Reading an antibody interface on a Rhodobacterales DNA primase

The target is a DNA primase from Rhodobacterales, or possibly one domain of it. The site is mostly helical, with adjoining loops, and the binder is an antibody Fv. All structures and binding effects here are computed, so treat them as plausible guesses rather than measurements.

Target sequence: MSRLSVALFSASLAFLSGAGSPALAESDAERAARCTGQANIVTRAVELRADGADQGTATARLEASDSGIDPKYAPSISVLVGWIYTLPVDQLTPETSIAFQTQCLGYKP

Starting design: VH: QVQLQESGPGLVKPSQTLSLTCSFSGFSISGSFGFYGWIRQPSGKGLEWLAHILGGRLTTYNPSLKSRLTISKDTSKNQVSLKITSVTAADTAVYFCAHIHFDLLAFDYWGQGTLVTVSS VL: DIQMTQSTSSLSASVGDRVTITCRASQSIYSNLNWYQQKPGKAVKLLIYYASNLQSGVPSRFSGSGSGTDYTLTISSLQQEDFATYFCQQSSSTPFTFGQGTKLEIK

Predicted complex (target, then binder):
């Protein structure tokens, strides 16, 4: 998993782990963009799992260059897919992506 | 550093509701993307995951305890809580709260645990 | 539910020994396997996440390996402070489940 883009800033998967940025805080606009991009991955992962894809297949499909996932957020794919595959089946709904995005937007380092 | 501390009643009578709180210090649960869980350990036995909460809305419960569990988050008190209704002797255990690292899907910080005994 | 089995409940070893603890899942868990250390009176400590990644602050003598259903924790040169109970845990699907534990004792 690549985390090189995030060493000094909170715009990456490391930001989700609670790792602080010592130099600059993520702007409101940057957080909104990241949370939208990551919520799109969550939505896609929910759909893939609901359609019967296993975790490896879902990860591979979303990592593919023609997936439509913004390359900036590709390092988040395996972690977000992994989380979606832990959920009870009754949580494979659009509400999961909405709840993820809401929580993501509320995090201010 | 980050510290978690469980608080509970110590002794509970059968059929009552067990209420536990997890208090965080060195870490604000309102200012983080928060994933928190409860685990228990009966004396001399293994660990059993009970529930976790992502943010304030995404709750997941161990189906072996069915609808007896409620996990909740109170950001104003910097606390996560667990309730277990209709307790029996089988609920006697040390109860741990833990932070779950979202990226790792692992319990990276644990409290020291609090013993709850269910006895008449 | 995914059952996690640690076939050895207790091991005796000496300081300096290489120790291996095994863990088996009842189905593939895609390396979603964590290792924890438990000592009496202390908070449980995460050692290894995602089968092989060392948690920050954990000594490099700890390592994890495995895939599919079979996973291993290794302590390359046992130290006095390593005598504890070790648990594996899967995070592939809820309910998250733990192995029964392996108690590592002084020989």
């Amino acid at each position: 998993m690549s985390r090189l883009s995030v060493a000094l800033f909170s715009a990456s998967l490391a930001f989700l782990s609670g790792a602080g940025s010592p130099a600059l805080a993520e702007s409101d606009a940057e957080r909104a963009a990241r949370c939208t991009g990551q919520a799109n991955i969550v939505t896609r992962a929910v759909e893939l799992r609901a359609d019967g894809a296993d975790q490896g297949t879902a990860t591979a499909r979303l990592e593919a260059s023609d997936s439509g996932i913004d390359p900036k957020y590709a390092p988040s794919i395996s972690v977000l897919v992994g989380w979606i595959y832990t959920l009870p089946v009754d949580q494979l709904t659009p509400e999961t992506s909405i709840a993820f995005q809401t929580q993501c937007l509320g995090y201010k380092p | 550093q980050v510290q978690l501390q469980e608080s509970g009643p110590g002794l509970v009578k059968p059929s009552q509701t067990l209420s536990l709180t997890c208090s965080f210090s060195g870490f604000s649960i309102s200012g983080s993307f928060g994933f928190y869980g409860w685990i228990r350990q009966p004396s001399g036995k293994g660990l059993e995951w009970l529930a976790h909460i992502l943010g304030g809305r995404l709750t997941t419960y161990n189906p072996s305890l069915k609808s007896r569990l409620t996990i909740s988050k109170d950001t104003s008190k910097n606390q996560v809580s667990l309730k277990i209704t209709s307790v029996t002797a089988a609920d006697t255990a040390v109860y741990f709260c833990a932070h779950i690292h979202f990226d790792l899907l692992a319990f990276d910080y644990w409290g020291q645990g609090t013993l709850v005994t269910v006895s008449s | 539910d995914i059952q996690m089995t640690q076939s050895t409940s207790s091991l005796s070893a000496s300081v300096g020994d290489r120790v291996t603890i095994t863990c088996r899942a009842s189905q593939s868990i895609y390396s979603n396997l964590n290792w924890y250390q438990q000592k009496p009176g202390k908070a449980v400590k995460l050692l290894i996440y995602y089968a092989s990644n060392l948690q920050s602050g954990v000594p490099s003598r700890f390592s994890g390996s495995g895939s599919g259903t079979d996973y291993t924790l290794t302590i390359s040169s046992l130290q006095q402070e390593d005598f504890a109970t070790y648990f594996c845990q899967q995070s592939s699907s809820t309910p998250f489940t733990f192995g029964q534990g392996t108690k590592l004792e002084i020989k």

Binder residues carry H: for the heavy chain or L: for the light chain, and target residues have no prefix. Numbering is sequential along each chain. Each variant is made from, and compared with, the working design, meaning the best so far.

What does H:G56->E / L:S93->I do? The glycine, in CDR-H2, grazes Q103, and the serine, in CDR-L3, brushes Y85 and T86.

Prediction: The pair is expected to help, and this variant becomes the working design. H:E56 still only grazes Q103, while L:I93 rests against T86. That added nonpolar contact may contribute, but neither substitution is tested alone.

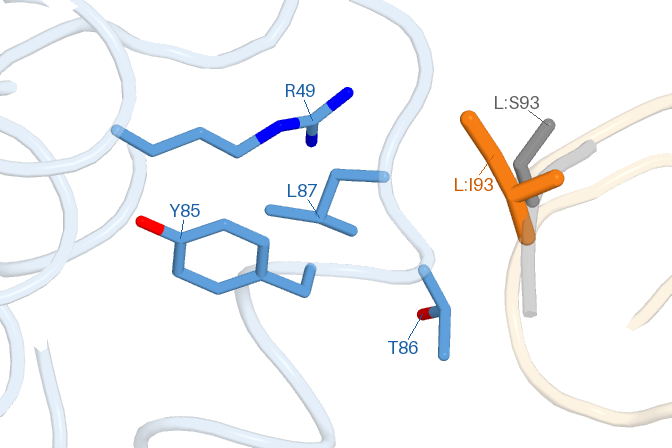
L:S93->I near Y85 and T86, with the old side chain gray, the new one orange and target residues blue. The close-ups each come from a single predicted structure, whose polar contacts are dashed; the text counts only contacts that most of the models share.

How does H:H99->L fare, given that this CDR-H3 histidine has no lasting contact with the target?

Prediction: It is predicted to weaken binding greatly and is dropped. Leucine makes no lasting contact either, but the binder shifts on the target. The histidine may support the loop's shape from within.

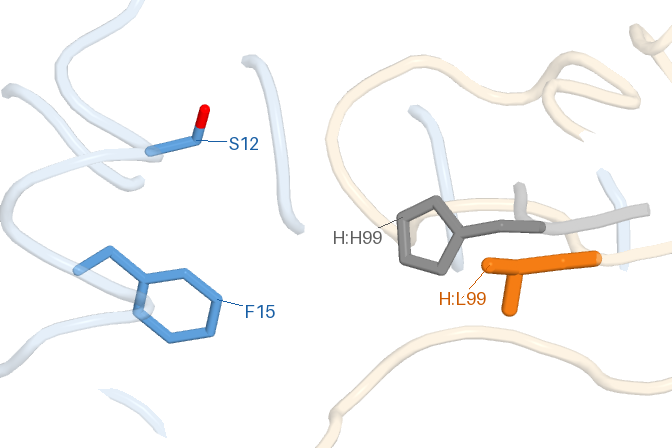
H:H99->L, with target S12 and F15.

What about H:S32->W / H:H99->L, which also replaces a CDR-H1 serine whose backbone hydrogen-bonds to Q103?

Prediction: This variant is expected to hurt badly, so the working design stands. The binder moves, the Q103 bond is lost, and neither new residue settles against the target. Since H:H99->L alone does comparable damage, the tryptophan's share is unknown.

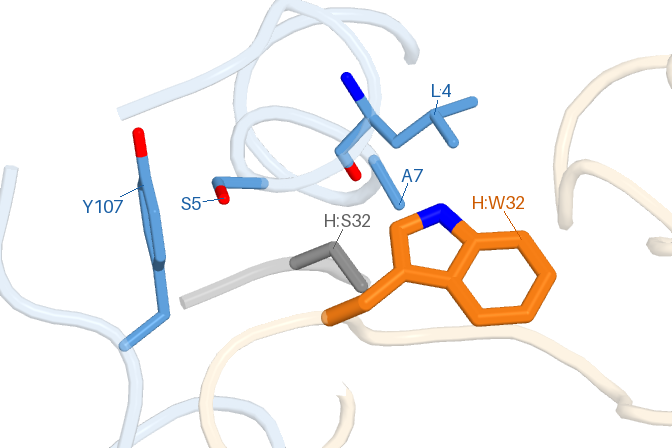
H:S32->W, with target L4, S5, A7 and Y107.

What follows from H:T59->K / H:H101->D? The CDR-H2 threonine bonds to Q91 through its backbone, and the CDR-H3 histidine lies against S12.

Prediction: Together they are predicted to stabilize the complex, and both are kept. H:K59 retains the backbone bond, while H:D101 has no persistent target contact. The contacts do not explain the gain.

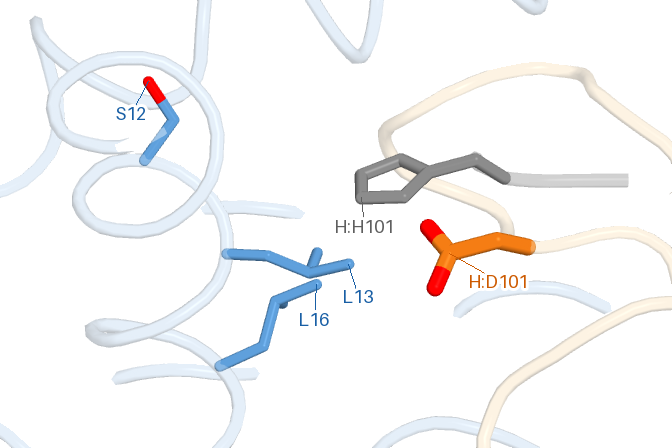
H:H101->D, with target S12, L13 and L16.

H:R57, in CDR-H2, forms a salt bridge with E95. What happens with H:R57->T?

Prediction: The substitution is predicted to be harmless but no better, and arginine stays. Threonine hydrogen-bonds to Q103 through both backbone and side chain, which may offset the lost salt bridge.

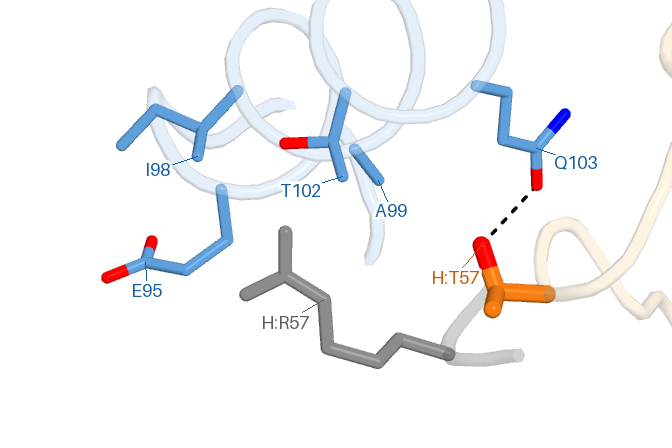
H:R57->T, with target E95, A99 and Q103.

H:L54, also in CDR-H2, sits against W83. How does H:L54->F compare?

Prediction: Phenylalanine is predicted to strengthen binding and joins the working design. The binder repositions, and the ring reaches F100 and Q103 as well as W83. A larger, flat side chain probably covers this aromatic patch more fully.

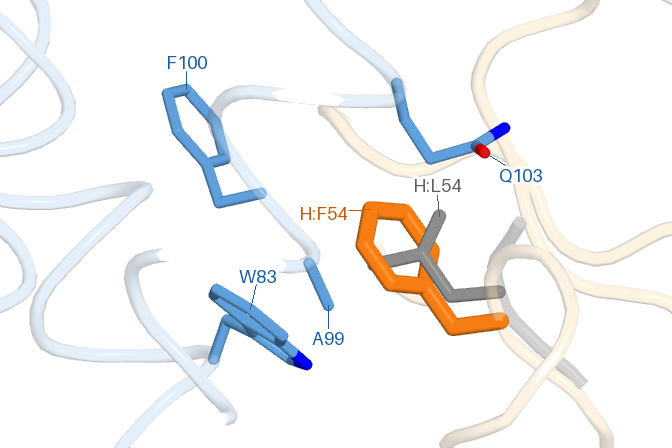
H:L54->F, with target W83, A99, F100 and Q103.

What is the effect of L:I93->V, which shortens a side chain resting on T86?

Prediction: Binding is expected to stay about the same, and isoleucine remains. Valine only brushes Y85 and T86, suggesting that close packing here is not essential.

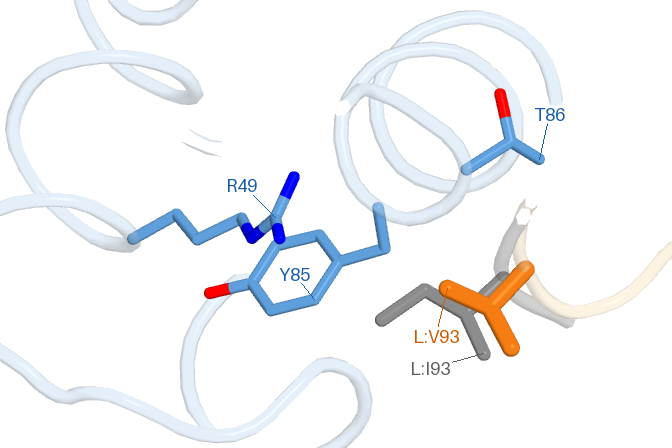
L:I93->V, with target R49, Y85 and T86.

What does H:K59->R do, where the lysine's backbone bonds to Q91?

Prediction: The exchange is predicted to be neutral, so lysine is retained. Arginine makes the same bond, as threonine did, which fits a contact that needs no particular side chain.

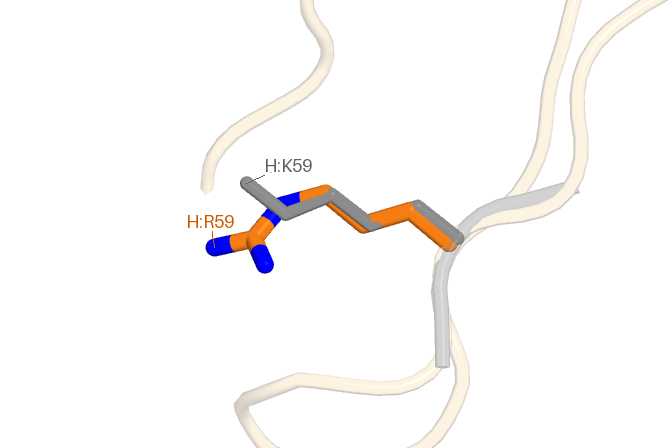
H:K59->R, with no target residue close enough to be drawn.

H:L105, in CDR-H3, lightly touches G82, W83 and T86. What comes of H:L105->N?

Prediction: It is expected neither to help nor to hurt, and is not adopted. The binder shifts, and asparagine holds no regular contact. The leucine's glancing contacts probably add little.

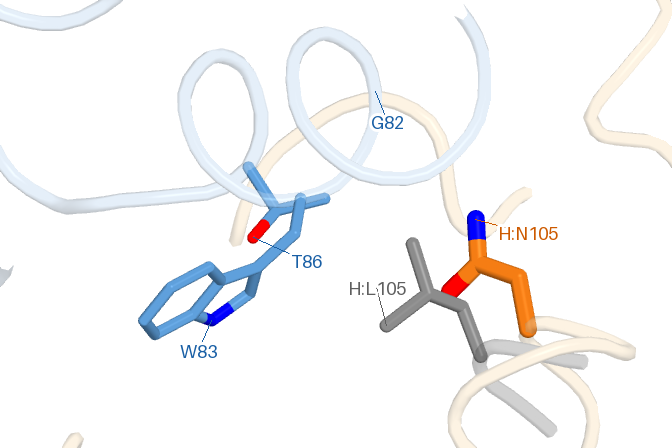
H:L105->N, with target G82, W83 and T86.

How does H:G31->R fare, replacing a CDR-H1 glycine that skims G106, Y107 and K108?

Prediction: Little change in binding is predicted, and glycine stays. Arginine merely grazes Y107, so this position likely lies at the rim, with room for a long side chain.

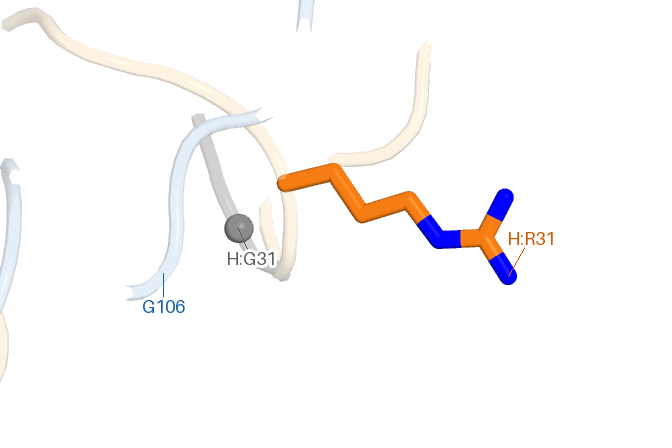
H:G31->R, with target G106.

What about H:L58->Q / L:N32->T? The CDR-H2 leucine lies against W83, T96 and A99, and the CDR-L1 asparagine just reaches Q55.

Prediction: The pair is predicted to be harmless, without a gain, and is left out. H:Q58 leans on Q91 and hydrogen-bonds to T96, while L:T32 has no lasting contact. Elsewhere H:T60 gains a hydrogen bond to Q91 and H:S32 loses its bond to Q103. Gains and losses may roughly cancel.

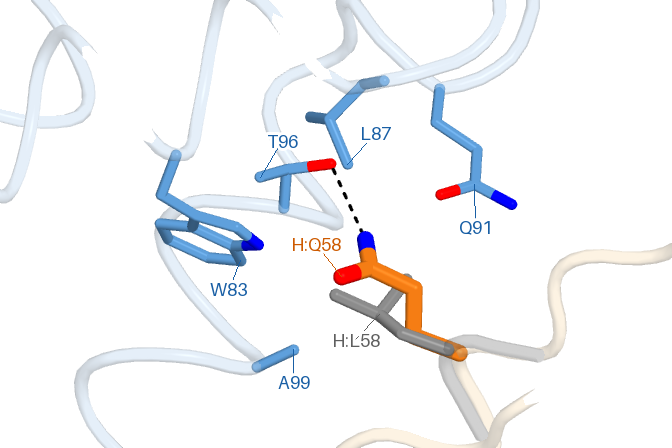
H:L58->Q, with target W83, Q91, T96 and A99.

What happens with H:F54->L / L:F96->N? The first ring contacts W83, F100 and Q103, and the second, in CDR-L3, contacts T86.

Prediction: This variant is predicted to destabilize the complex severely and is discarded. The binder cannot be placed reliably, so no new contacts can be described. Leucine at H:54 has already fared worse than phenylalanine, and losing the light-chain ring may add to the damage, though that is not tested separately.

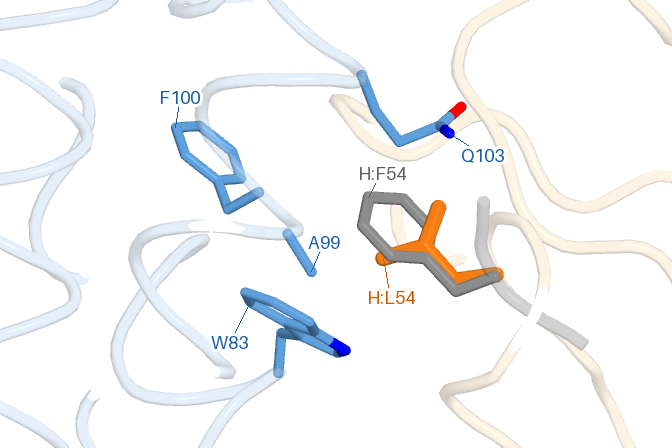
H:F54->L, with target W83, A99, F100 and Q103.

H:F102, in CDR-H3, nestles among V79, L80, W83 and F100. What does adding a hydroxyl through H:F102->Y do?

Prediction: It is predicted to be very harmful, and phenylalanine stays. Tyrosine keeps V79, L80 and W83 but trades F100 for L8, and H:L58 loses W83. The loss comes even though H:R57 gains packing and a salt bridge with E95, and H:T60 a hydrogen bond to Q91. The likely cause is that a polar hydroxyl fits poorly among these nonpolar side chains.

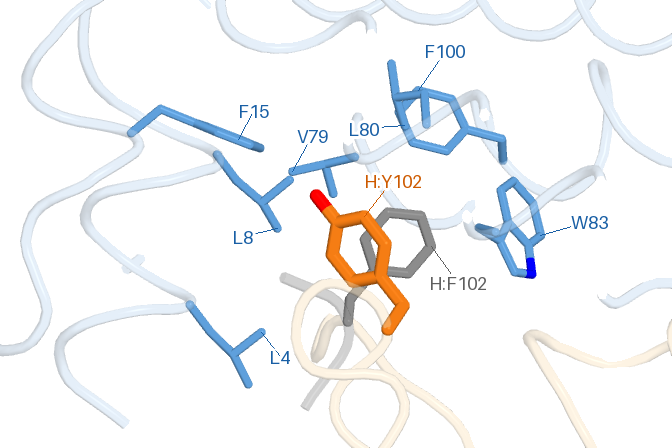
H:F102->Y, with target L8, V79, L80, W83 and F100.

What results from H:F35->N / H:K59->T? The CDR-H1 phenylalanine presses against W83, and the lysine's backbone bonds to Q91.

Prediction: Much weaker binding is expected, and neither substitution is kept. The binder shifts and H:N35 holds no target contact, while H:T59 preserves the backbone bond. Losing a ring beside W83 is a plausible cause, but the threonine may contribute too.

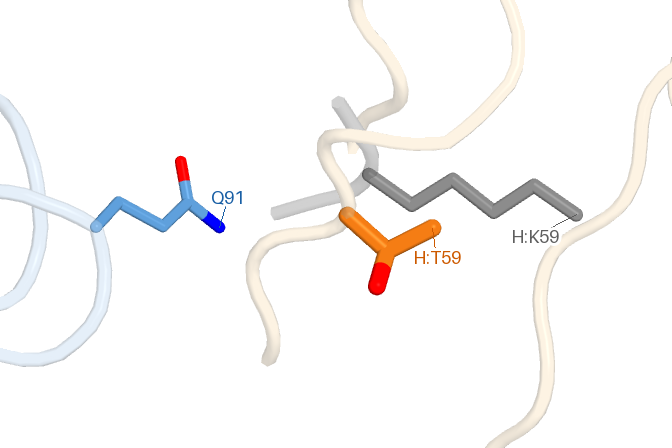
H:K59->T, with target Q91.

How does H:G31->N compare with the glycine that skims G106, Y107 and K108?

Prediction: It is expected to make no real difference, so the working design is unchanged. Asparagine hydrogen-bonds to the backbone of K108, but H:S32 loses its bond to Q103, perhaps an even trade.

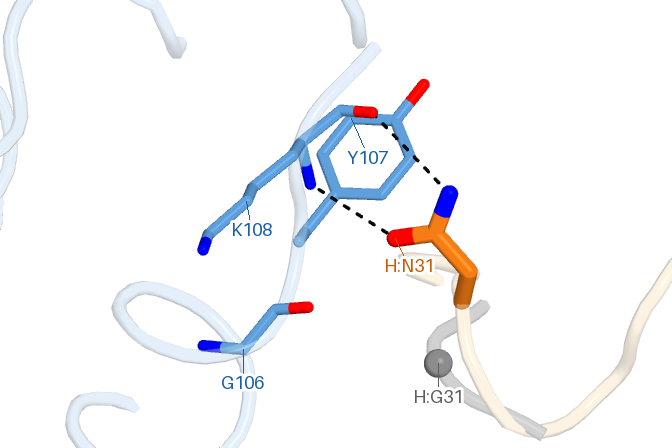
H:G31->N, with target G106, Y107 and K108.

What does H:F33->I / L:T94->N do? The CDR-H1 ring lies against F100, Q103, C104 and Y107, while the CDR-L3 threonine bonds to the backbone of T86 through its own backbone and side chain.

Prediction: The pair is predicted to weaken binding and is set aside. L:N94 preserves the T86 bonds, but H:I33 reaches only F100 and Y107. The binder shifts, with H:F54 gaining contact with A99 and H:T60 bonding to Q91. Reduced packing at H:33 may be responsible, although the substitutions are not separated.

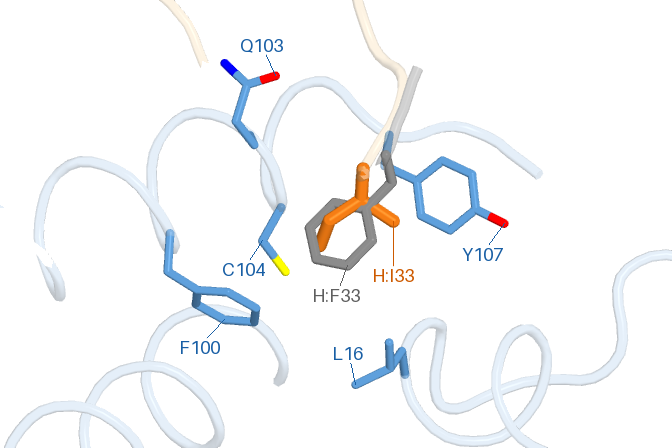
H:F33->I, with target F100, Q103, C104 and Y107.

The best design overall carries H:L54->F / H:G56->E / H:T59->K / H:H101->D / L:S93->I. It is predicted to bind far better than the starting design, and its interface is modelled with confidence.

Final design: VH: QVQLQESGPGLVKPSQTLSLTCSFSGFSISGSFGFYGWIRQPSGKGLEWLAHIFGERLKTYNPSLKSRLTISKDTSKNQVSLKITSVTAADTAVYFCAHIDFDLLAFDYWGQGTLVTVSS VL: DIQMTQSTSSLSASVGDRVTITCRASQSIYSNLNWYQQKPGKAVKLLIYYASNLQSGVPSRFSGSGSGTDYTLTISSLQQEDFATYFCQQSSITPFTFGQGTKLEIK

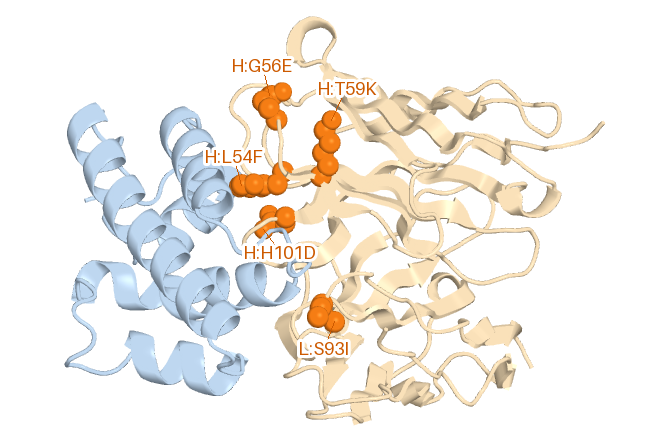
The whole final complex, with the target pale blue, the binder pale orange and side chains that differ from the start as orange spheres.

For this target, the predictions favor aromatic, nonpolar side chains around W83 and F100. The clearest cases are phenylalanine at H:54 and H:102, while paired substitutions suggest keeping it at H:33, H:35 and, against T86, L:96. Hydrogen bonds involving backbone surround this core, from H:S32 to Q103, H:K59 to Q91 and L:T94 to T86. Positions H:31, H:57, H:58, H:105 and L:93 tolerate the alternatives tried, and new polar contacts there bring no predicted gain. The predictions argue against adding a hydroxyl at H:102, exchanging the interface rings for smaller side chains, or putting leucine in place of H:H99, even though that histidine has no lasting contact with the target.